Biochemist: Our target is pseudoazurin, a small copper protein that carries electrons in bacteria. Its sequence: MLSKLIMASMATLLLGTLAQAENFDVKMLNKGAEGAMVFEPAFVSAAVGDTVTFLATDKGHNVEAIKDMLPAGVEVFKSDFGKDYVLTITTEGLYGVKCTPHFTMGMVALIQAGAPVNLDAVAAVTLKGKAKTRFEPLVAQVVQ
The binder is a 64-residue miniprotein. The starting design: SDDEDDAELEEDIRILIKQLNAYRNGTSDEDFGGDGDNEEYGRVLREELREKLRKYLRRKRRRS

Folding the sequences together gives this model.
């Protein structure tokens, strides 16, 4: 009798927490706080099951996975210019993204979903121009 | 300043010219995707360069 009440209470609490997927909006901007051609925010802390919505706030932007900056088993993606794109977080790790035409101008972002299991791979990617300068502080925000 | 400082504007212009030259010569590092994406990529680069050049020229006139 008592053990069934405790198990029912624990199941209710567990079900409550499982219903709380979150969405994070990221604006694609011609100008933001860090300068020209930015994702804002550029660092997102999410969880598996969450979504990240890249908003086509300004024209001329898309979101594309940076080569070798996705967790193993995650499909590469490249959104159409000028359209919102919803990324569903299916796998723990780091997701490095760029705007295709604005990569070397530093239009980059980093999503951390749980444990940063692919940090070594992300840190090993050679970056150019403002992409390198803007991405290094994002990697520094990764929590182990 | 307007949206970016002068050094940032000049660097962006240099980057865009370099990107556009690589695109036109077929030597770009970027994966352009399908047929429509390649033309749109070039259009975006040209439009961005044009807007930044307009801003650069306005600033030169204001200071001369």
């Amino acid at each position: 009798m008592l053990s069934k009440l405790i198990m029912a209470s624990m199941a209710t609490l567990l079900l409550g927490t499982l219903a709380q997927a979150e969405n994070f909006d990221v604006k694609m901007l011609n100008k933001g706080a860090e300068g020209a051609m930015v994702f804002e925010p550029a660092f997102v802390s999410a969880a598996v099951g969450d979504t990240v919505t890249f908003l086509a706030t300004d024209k001329g932007h898309n979101v594309e996975a940076i080569k070798d900056m996705l967790p193993a088993g995650v499909e590469v993606f490249k959104s159409d210019f000028g359209k919102d794109y919803v990324l569903t977080i299916t796998t723990e790790g780091l997701y490095g993204v760029k705007c295709t035409p604005h990569f070397t101008m530093g239009m980059v972002a980093l999503i951390q979903a749980g444990a940063p299991v692919n940090l070594d791979a992300v840190a090993a990617v050679t970056l150019k121009g403002k992409a390198k300068t803007r991405f290094e502080p994002l990697v520094a925000q990764v929590v182990q | 300043s307007d949206d970016e400082d002068d050094a940032e504007l000049e660097e962006d212009i240099r980057i865009l010219i370099k990107q556009l030259n690589a695109y036109r010569n077929g030597t770009s590092d970027e994966d352009f995707g399908g047929d429509g994406d390649n033309e749109e990529y070039g259009r975006v680069l040209r439009e961005e360069l044009r807007e930044k050049l307009r801003k650069y020229l306005r600033r030169k006139r204001r200071r001369s």
How does it sit on the target?

Structural biologist: Two binder helices lie on the surface, joined by a long loop. On helix 1, Ile15 and Leu16 cover the target's Met105, while Glu8 and Asp12 pair with the target's Lys130. The side chain of Gln19 hydrogen-bonds to the backbone of the target's Pro101. On helix 2, Tyr41, Val44 and Leu45 rest on a patch that includes the target's Phe81 and Pro101, and Glu48 lies against the target's His102. All of this, structures and outcomes alike, is computed; no laboratory measurement stands behind it.

Biochemist: Start in the binder's loop, with isoleucine in place of Asp31. What happens?

Structural biologist: It ranks lower than the starting design, which stays the running best. Asp31 has no steady contact with the target, and with isoleucine the model finds no placement it trusts. The contacts don't explain the drop.

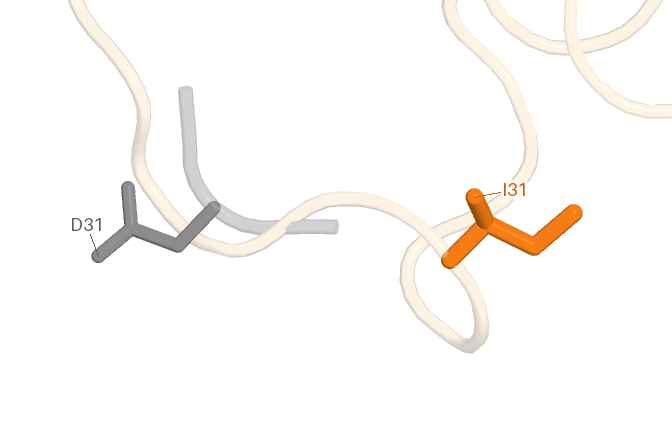
Isoleucine in place of Asp31, with the old side chain gray and the new one orange, laid onto the earlier design's pose; target residues are blue in these close-ups, but none is near enough to be drawn. Here and below, any dashes link polar atoms that lie close in one sampled model; the text follows the consensus of the predictions, so the two can differ.

Biochemist: Next, helix 2: isoleucine in place of Val44.

Structural biologist: This design is computed to be favorable and becomes the running best. Valine already touches the target's Gly60, Phe81 and Pro101, and isoleucine touches the same three. The likely reason is size: one more carbon gives a nonpolar patch a little more to hold.

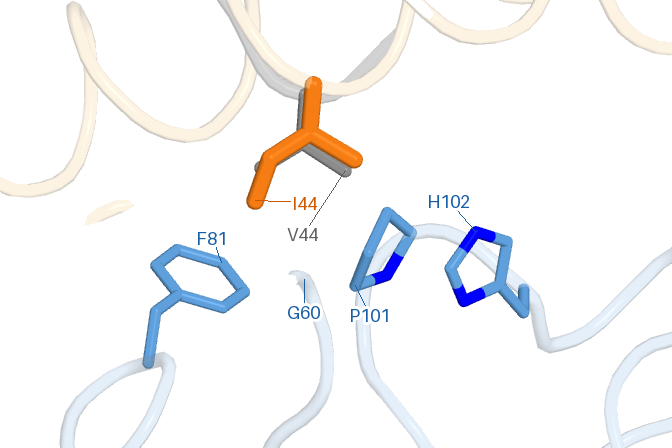
Isoleucine in place of Val44, with the target's Gly60, Phe81, Pro101 and His102.

Biochemist: With Ile44 in place, try helix 1: leucine in place of Gln19.

Structural biologist: It is less likely to bind, by the model, so glutamine stays. Gln19 holds the backbone of the target's Pro101 through a side-chain hydrogen bond. Leucine cannot make that bond and only grazes the target's Pro101 and Thr104. The lost polar contact probably matters, though Ile44 also loses its touch on Pro101 here.

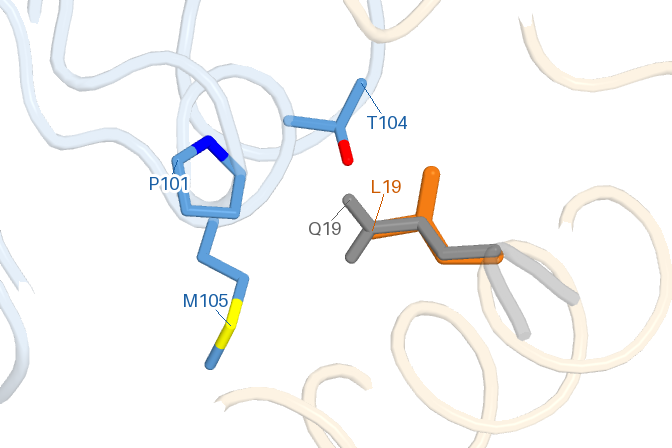
Leucine in place of Gln19, with the target's Pro101, Thr104 and Met105.

Biochemist: And methionine in place of Tyr41, on helix 2?

Structural biologist: That ranks lower than the running best, and the mutation is dropped. Tyr41 lies against the target's Phe81, Thr100 and Pro101. With methionine, the model no longer settles on a reliable pose. Losing the aromatic ring is a plausible cause.

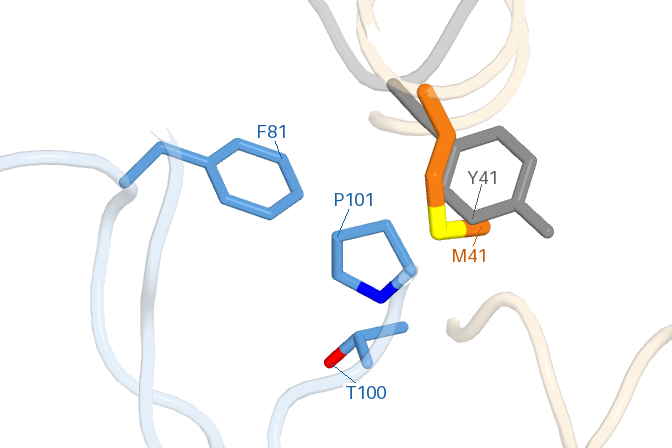
Methionine in place of Tyr41, with the target's Phe81, Thr100 and Pro101.

Biochemist: Back to helix 1, then: phenylalanine in place of Leu16.

Structural biologist: The prediction is unfavorable, and Leu16 remains. Both side chains sit on the target's Met105, so the direct contact survives. Phenylalanine may simply be too bulky here. Elsewhere, the binder's Glu30 swaps its salt bridge with the target's Lys98 for one with Lys67, a sign that the loop has shifted.

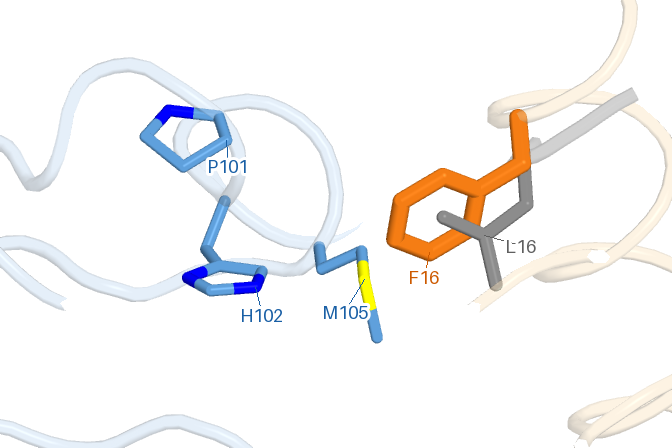
Phenylalanine in place of Leu16, with the target's Pro101, His102 and Met105.

Biochemist: What about reversing a charge on helix 2, with lysine in place of Glu48?

Structural biologist: It ranks far lower, and the running best is unchanged. In that design Glu48 hydrogen-bonds to the target's His102 and rests on its Met37 and Met105. With lysine, the predicted pose is no longer dependable. The likely problem is a positive charge where an acid had been holding the histidine.

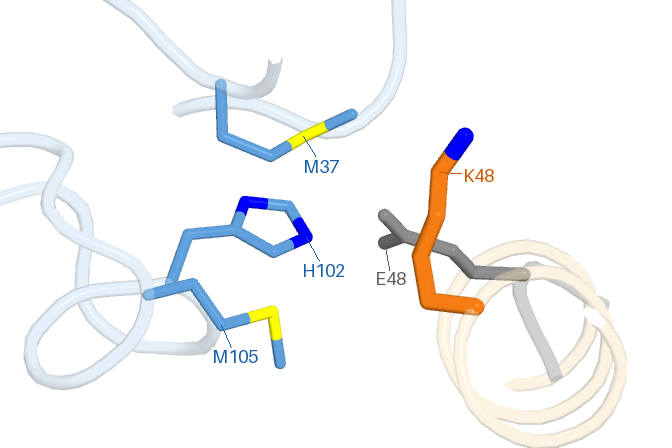
Lysine in place of Glu48, with the target's Met37, His102 and Met105.

Biochemist: Return to position 41, this time with histidine in place of Tyr41.

Structural biologist: The model computes this as strongly unfavorable, so tyrosine is kept. The contacts at stake are again the target's Phe81, Thr100 and Pro101, and again no trustworthy pose emerges. Histidine is aromatic, but smaller and more polar than tyrosine, which may suit this largely nonpolar patch poorly.

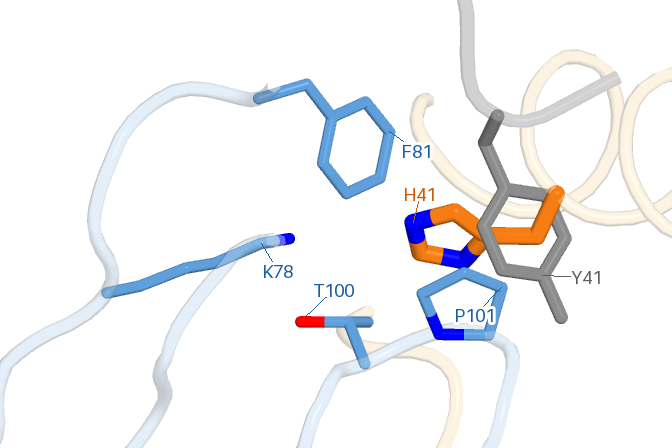
Histidine in place of Tyr41, with the target's Lys78, Phe81, Thr100 and Pro101.

Biochemist: In the loop, consider leucine in place of Glu30.

Structural biologist: This one is far less likely to bind, by the model, and is not carried forward. Glu30 pairs with the target's Lys98, although it also sits near the target's Glu64, which has the same charge. Leucine would relieve that repulsion but gives up the salt bridge, and the pose becomes unreliable. On balance, the negative charge seems useful.

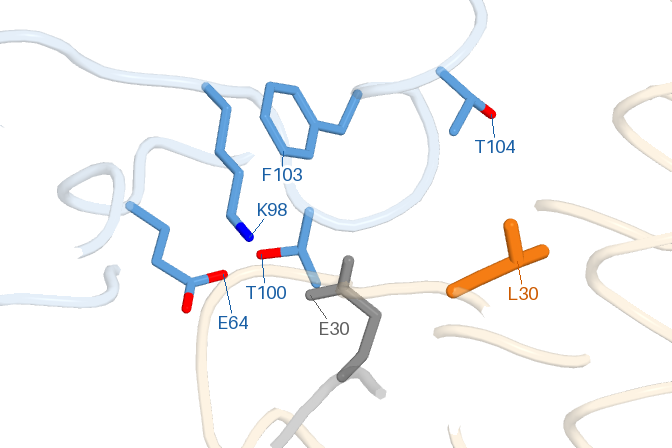
Leucine in place of Glu30, laid onto the earlier design's pose, with the target's Glu64, Lys98, Thr100, Phe103 and Thr104.

Biochemist: Position 48 again, keeping the charge: aspartate in place of Glu48.

Structural biologist: It ranks higher and becomes the running best, now with Ile44 and Asp48. Aspartate keeps the hydrogen bond to the target's His102 but no longer lies against Met37 and Met105. The shorter acid may fit better beside the histidine, but the contacts alone don't show why it gains.

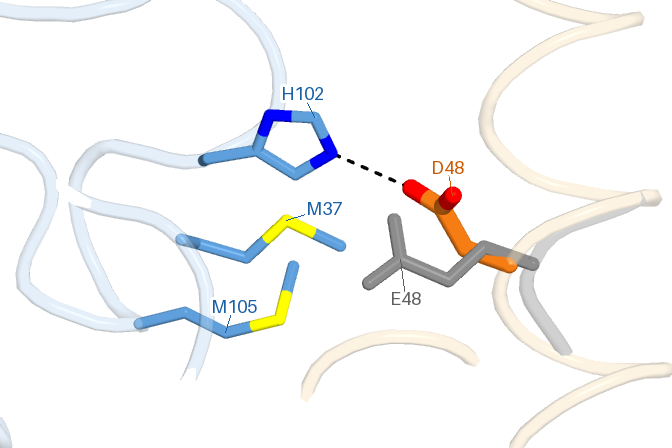
Aspartate in place of Glu48, with the target's Met37, His102 and Met105.

Biochemist: Does methionine in place of Tyr41 fare differently on this new background?

Structural biologist: It is still computed to be unfavorable, and Tyr41 stays. This time the pose holds, and methionine reaches the same target residues, Phe81, Thr100 and Pro101. Touching them is evidently not enough; the missing aromatic ring remains the simplest explanation. The binder's Asp35 also loses its salt bridge with the target's Lys78.

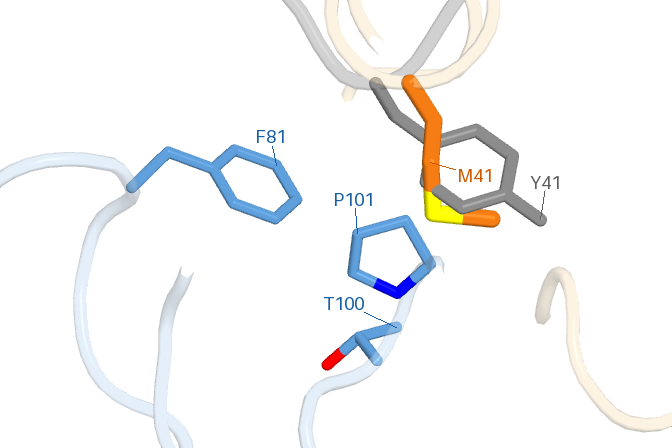
Methionine in place of Tyr41 on the Asp48 background, with the target's Phe81, Thr100 and Pro101.

Biochemist: Asp35 is in the loop. Suppose proline takes its place.

Structural biologist: The design comes out about level with the running best, so nothing is carried forward. Proline has no charge, so the salt bridge with the target's Lys78 goes. Other contacts appear, including one between the binder's Asp29 and the target's Lys128, and these may offset the loss.

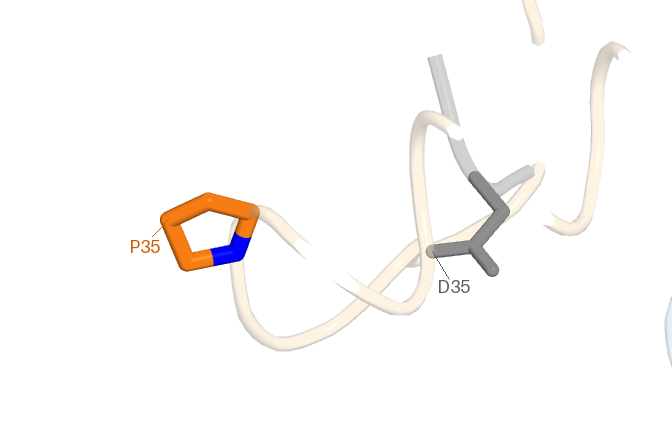
Proline in place of Asp35, with the old binder laid onto the new pose; no target residue is near enough to be drawn.

Biochemist: Another proline in the loop, in place of Gly33?

Structural biologist: That is computed to be favorable, and the running best now carries Pro33 as well. Gly33 has no steady contact with the target, whereas Pro33 lies against its Phe103. A nonpolar ring meeting an aromatic one is a reasonable source of the gain.

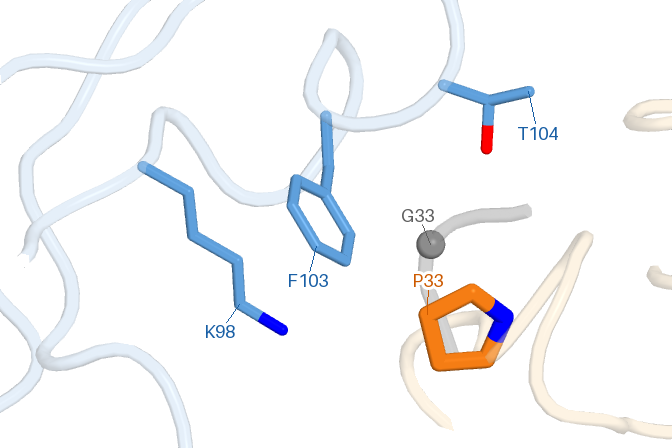
Proline in place of Gly33, with the old binder laid onto the new pose and the target's Lys98, Phe103 and Thr104.

Biochemist: Now a gentler mutation at position 35: glutamate in place of Asp35.

Structural biologist: It ranks lower, and aspartate stays. Glutamate keeps both the salt bridge with the target's Lys78 and the contact with Thr100. Losses appear next door, where Asp31's backbone hydrogen bond to the target's Thr104 and Phe32's contact with that same residue both vanish. The longer side chain may push the loop out of place.

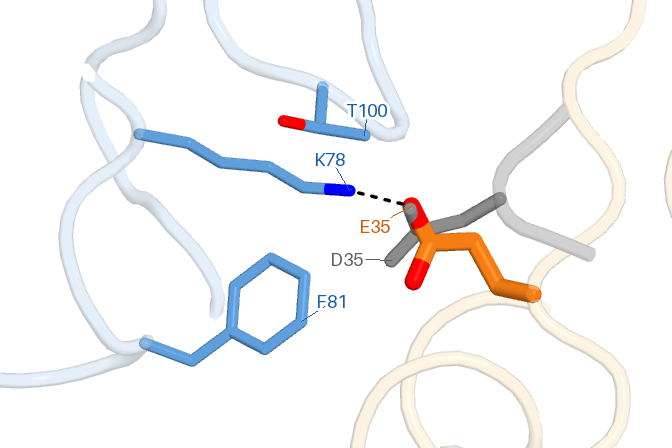
Glutamate in place of Asp35, with the target's Lys78, Phe81 and Thr100.

Biochemist: With Pro33 present, is methionine in place of Tyr41 any better tolerated?

Structural biologist: No, it now ranks far lower, and the running best stands. Methionine again meets the target's Phe81, Thr100 and Pro101, but the loop loses Asp31's backbone hydrogen bond to Thr104 and Asp35's contact with Thr100. Across three backgrounds, the model prefers the aromatic side chain.

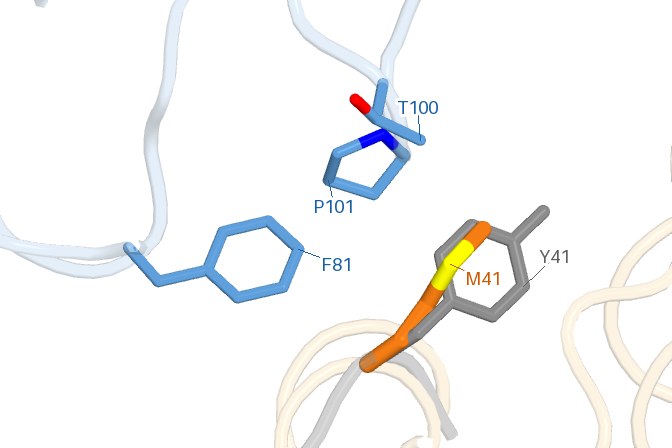
Methionine in place of Tyr41 on the Pro33 background, with the target's Phe81, Thr100 and Pro101.

Biochemist: Farther along helix 2, put arginine in place of the binder's Lys60.

Structural biologist: The ranking hardly moves, and lysine is kept. Neither side chain has a steady contact with the target, and the positive charge is the same, so little change is expected.

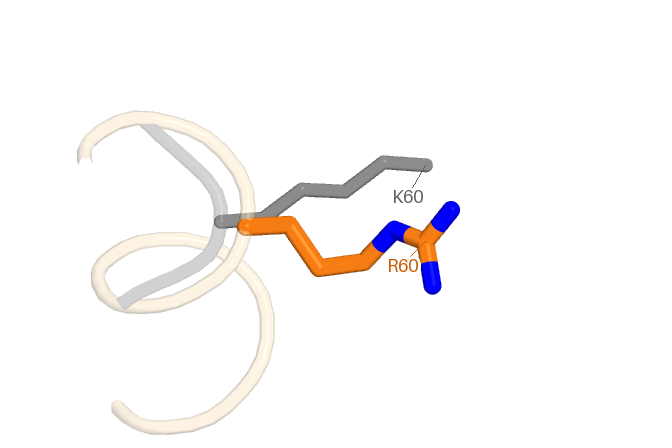
Arginine in place of the binder's Lys60; no target residue is near enough to be drawn.

Biochemist: What does phenylalanine do in place of Glu30?

Structural biologist: It is less likely to bind, by the model, so Glu30 remains. In this background Glu30 only brushes the target's Lys128, while phenylalanine settles on Phe103 and Leu127. Even so, Ile15 loses its contact with the target's Met105, and Asp35 loses Thr100. As with leucine, giving up the acid near the target's lysines may be part of the cost.

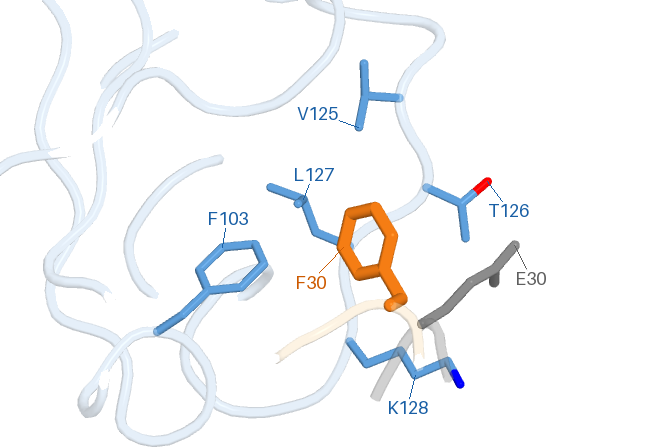
Phenylalanine in place of Glu30, with the target's Phe103, Val125, Thr126, Leu127 and Lys128.

Biochemist: Then helix 2 once more, with phenylalanine in place of Leu45.

Structural biologist: This is strongly unfavorable in the model, and leucine stays. Leu45 makes only slight contact with the target's Pro101, and phenylalanine covers it more fully. But the loop pays: Asp35 loses both Lys78 and Thr100, and Asp31 loses its backbone hydrogen bond to Thr104. The added bulk probably forces the shift.

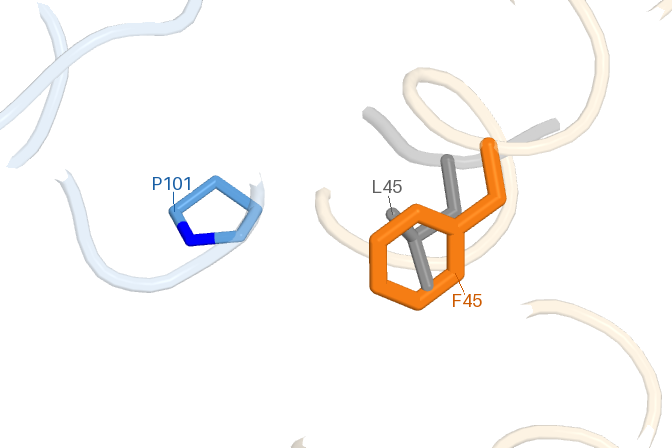
Phenylalanine in place of Leu45, with the target's Pro101.

Biochemist: If position 41 wants an aromatic, how about tryptophan in place of Tyr41?

Structural biologist: It ranks far below the running best, so Tyr41 survives again. Tryptophan touches the same Phe81, Thr100 and Pro101 of the target, yet Asp31, Phe32 and Asp35 in the loop all lose contacts. Tryptophan is larger than tyrosine, and that extra size may be what the site cannot absorb.

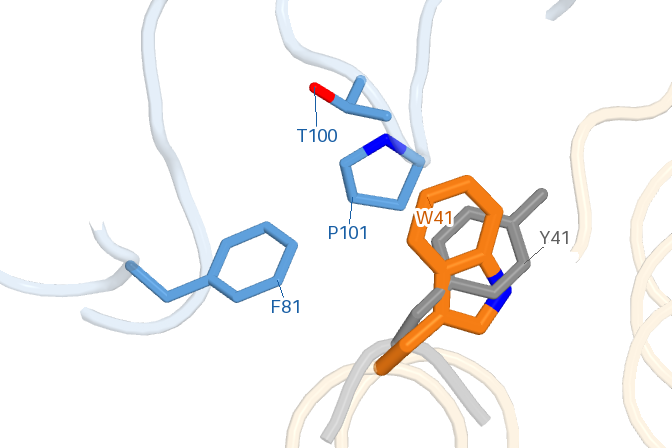
Tryptophan in place of Tyr41, with the target's Phe81, Thr100 and Pro101.

Biochemist: And phenylalanine in place of Lys52, on helix 2?

Structural biologist: This design ranks higher and replaces the running best. Lys52 only skims the target's Ala36 and Met105, whereas Phe52 lies firmly against Ala36, Met37 and Met105. A nonpolar side chain suits that nonpolar patch better than a charged one, which plausibly explains the gain.

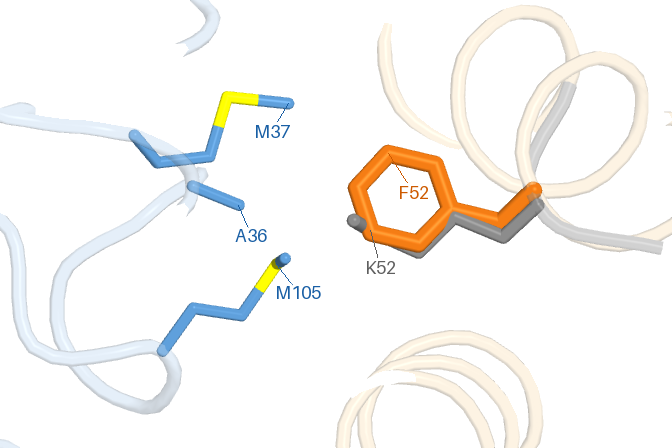
Phenylalanine in place of Lys52, with the target's Ala36, Met37 and Met105.

Biochemist: So where does the binder end up?

Structural biologist: That last design is the overall best, computed to be far more favorable than the start. It carries Pro33, Ile44, Asp48 and Phe52. Its sequence: SDDEDDAELEEDIRILIKQLNAYRNGTSDEDFPGDGDNEEYGRILREDLREFLRKYLRRKRRRS

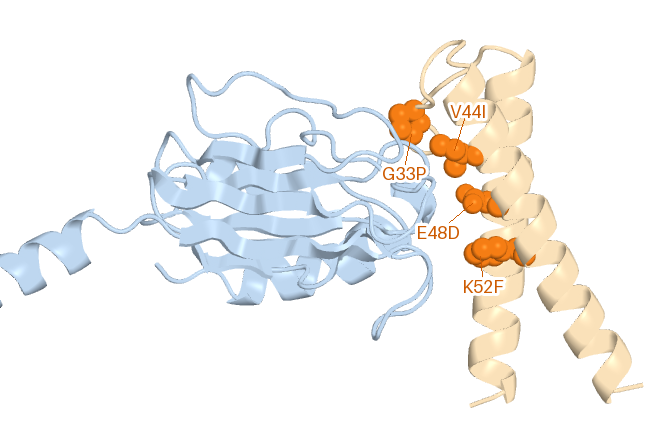
The whole final complex, target pale blue and binder pale orange, with the side chains that differ from the start as orange spheres.

Biochemist: What, then, does this target want from a binder?

Structural biologist: The predictions favor nonpolar side chains of the right size on helix 2: isoleucine at 44, against the target's Gly60, Phe81 and Pro101, and phenylalanine at 52, against Ala36, Met37 and Met105. Position 41 calls for tyrosine; methionine, histidine and tryptophan all rank lower. Position 48 favors a short acid beside the target's His102, and lysine there is best avoided.

On helix 1, the model prefers glutamine at 19, for the backbone of Pro101, and leucine at 16, under Met105. Glu8 and Asp12 pair with the target's Lys130, but no mutation tests them.

In the loop, proline at 33 is favored against Phe103, and an acid at 30 over leucine or phenylalanine. Position 35 is less clear: aspartate outranks glutamate, yet proline comes out about even.

The main caution is bulk. Larger aromatics at 16, 41 and 45 rank lower even while touching the target, so a new contact is worth little if the rest of the interface shifts to make room.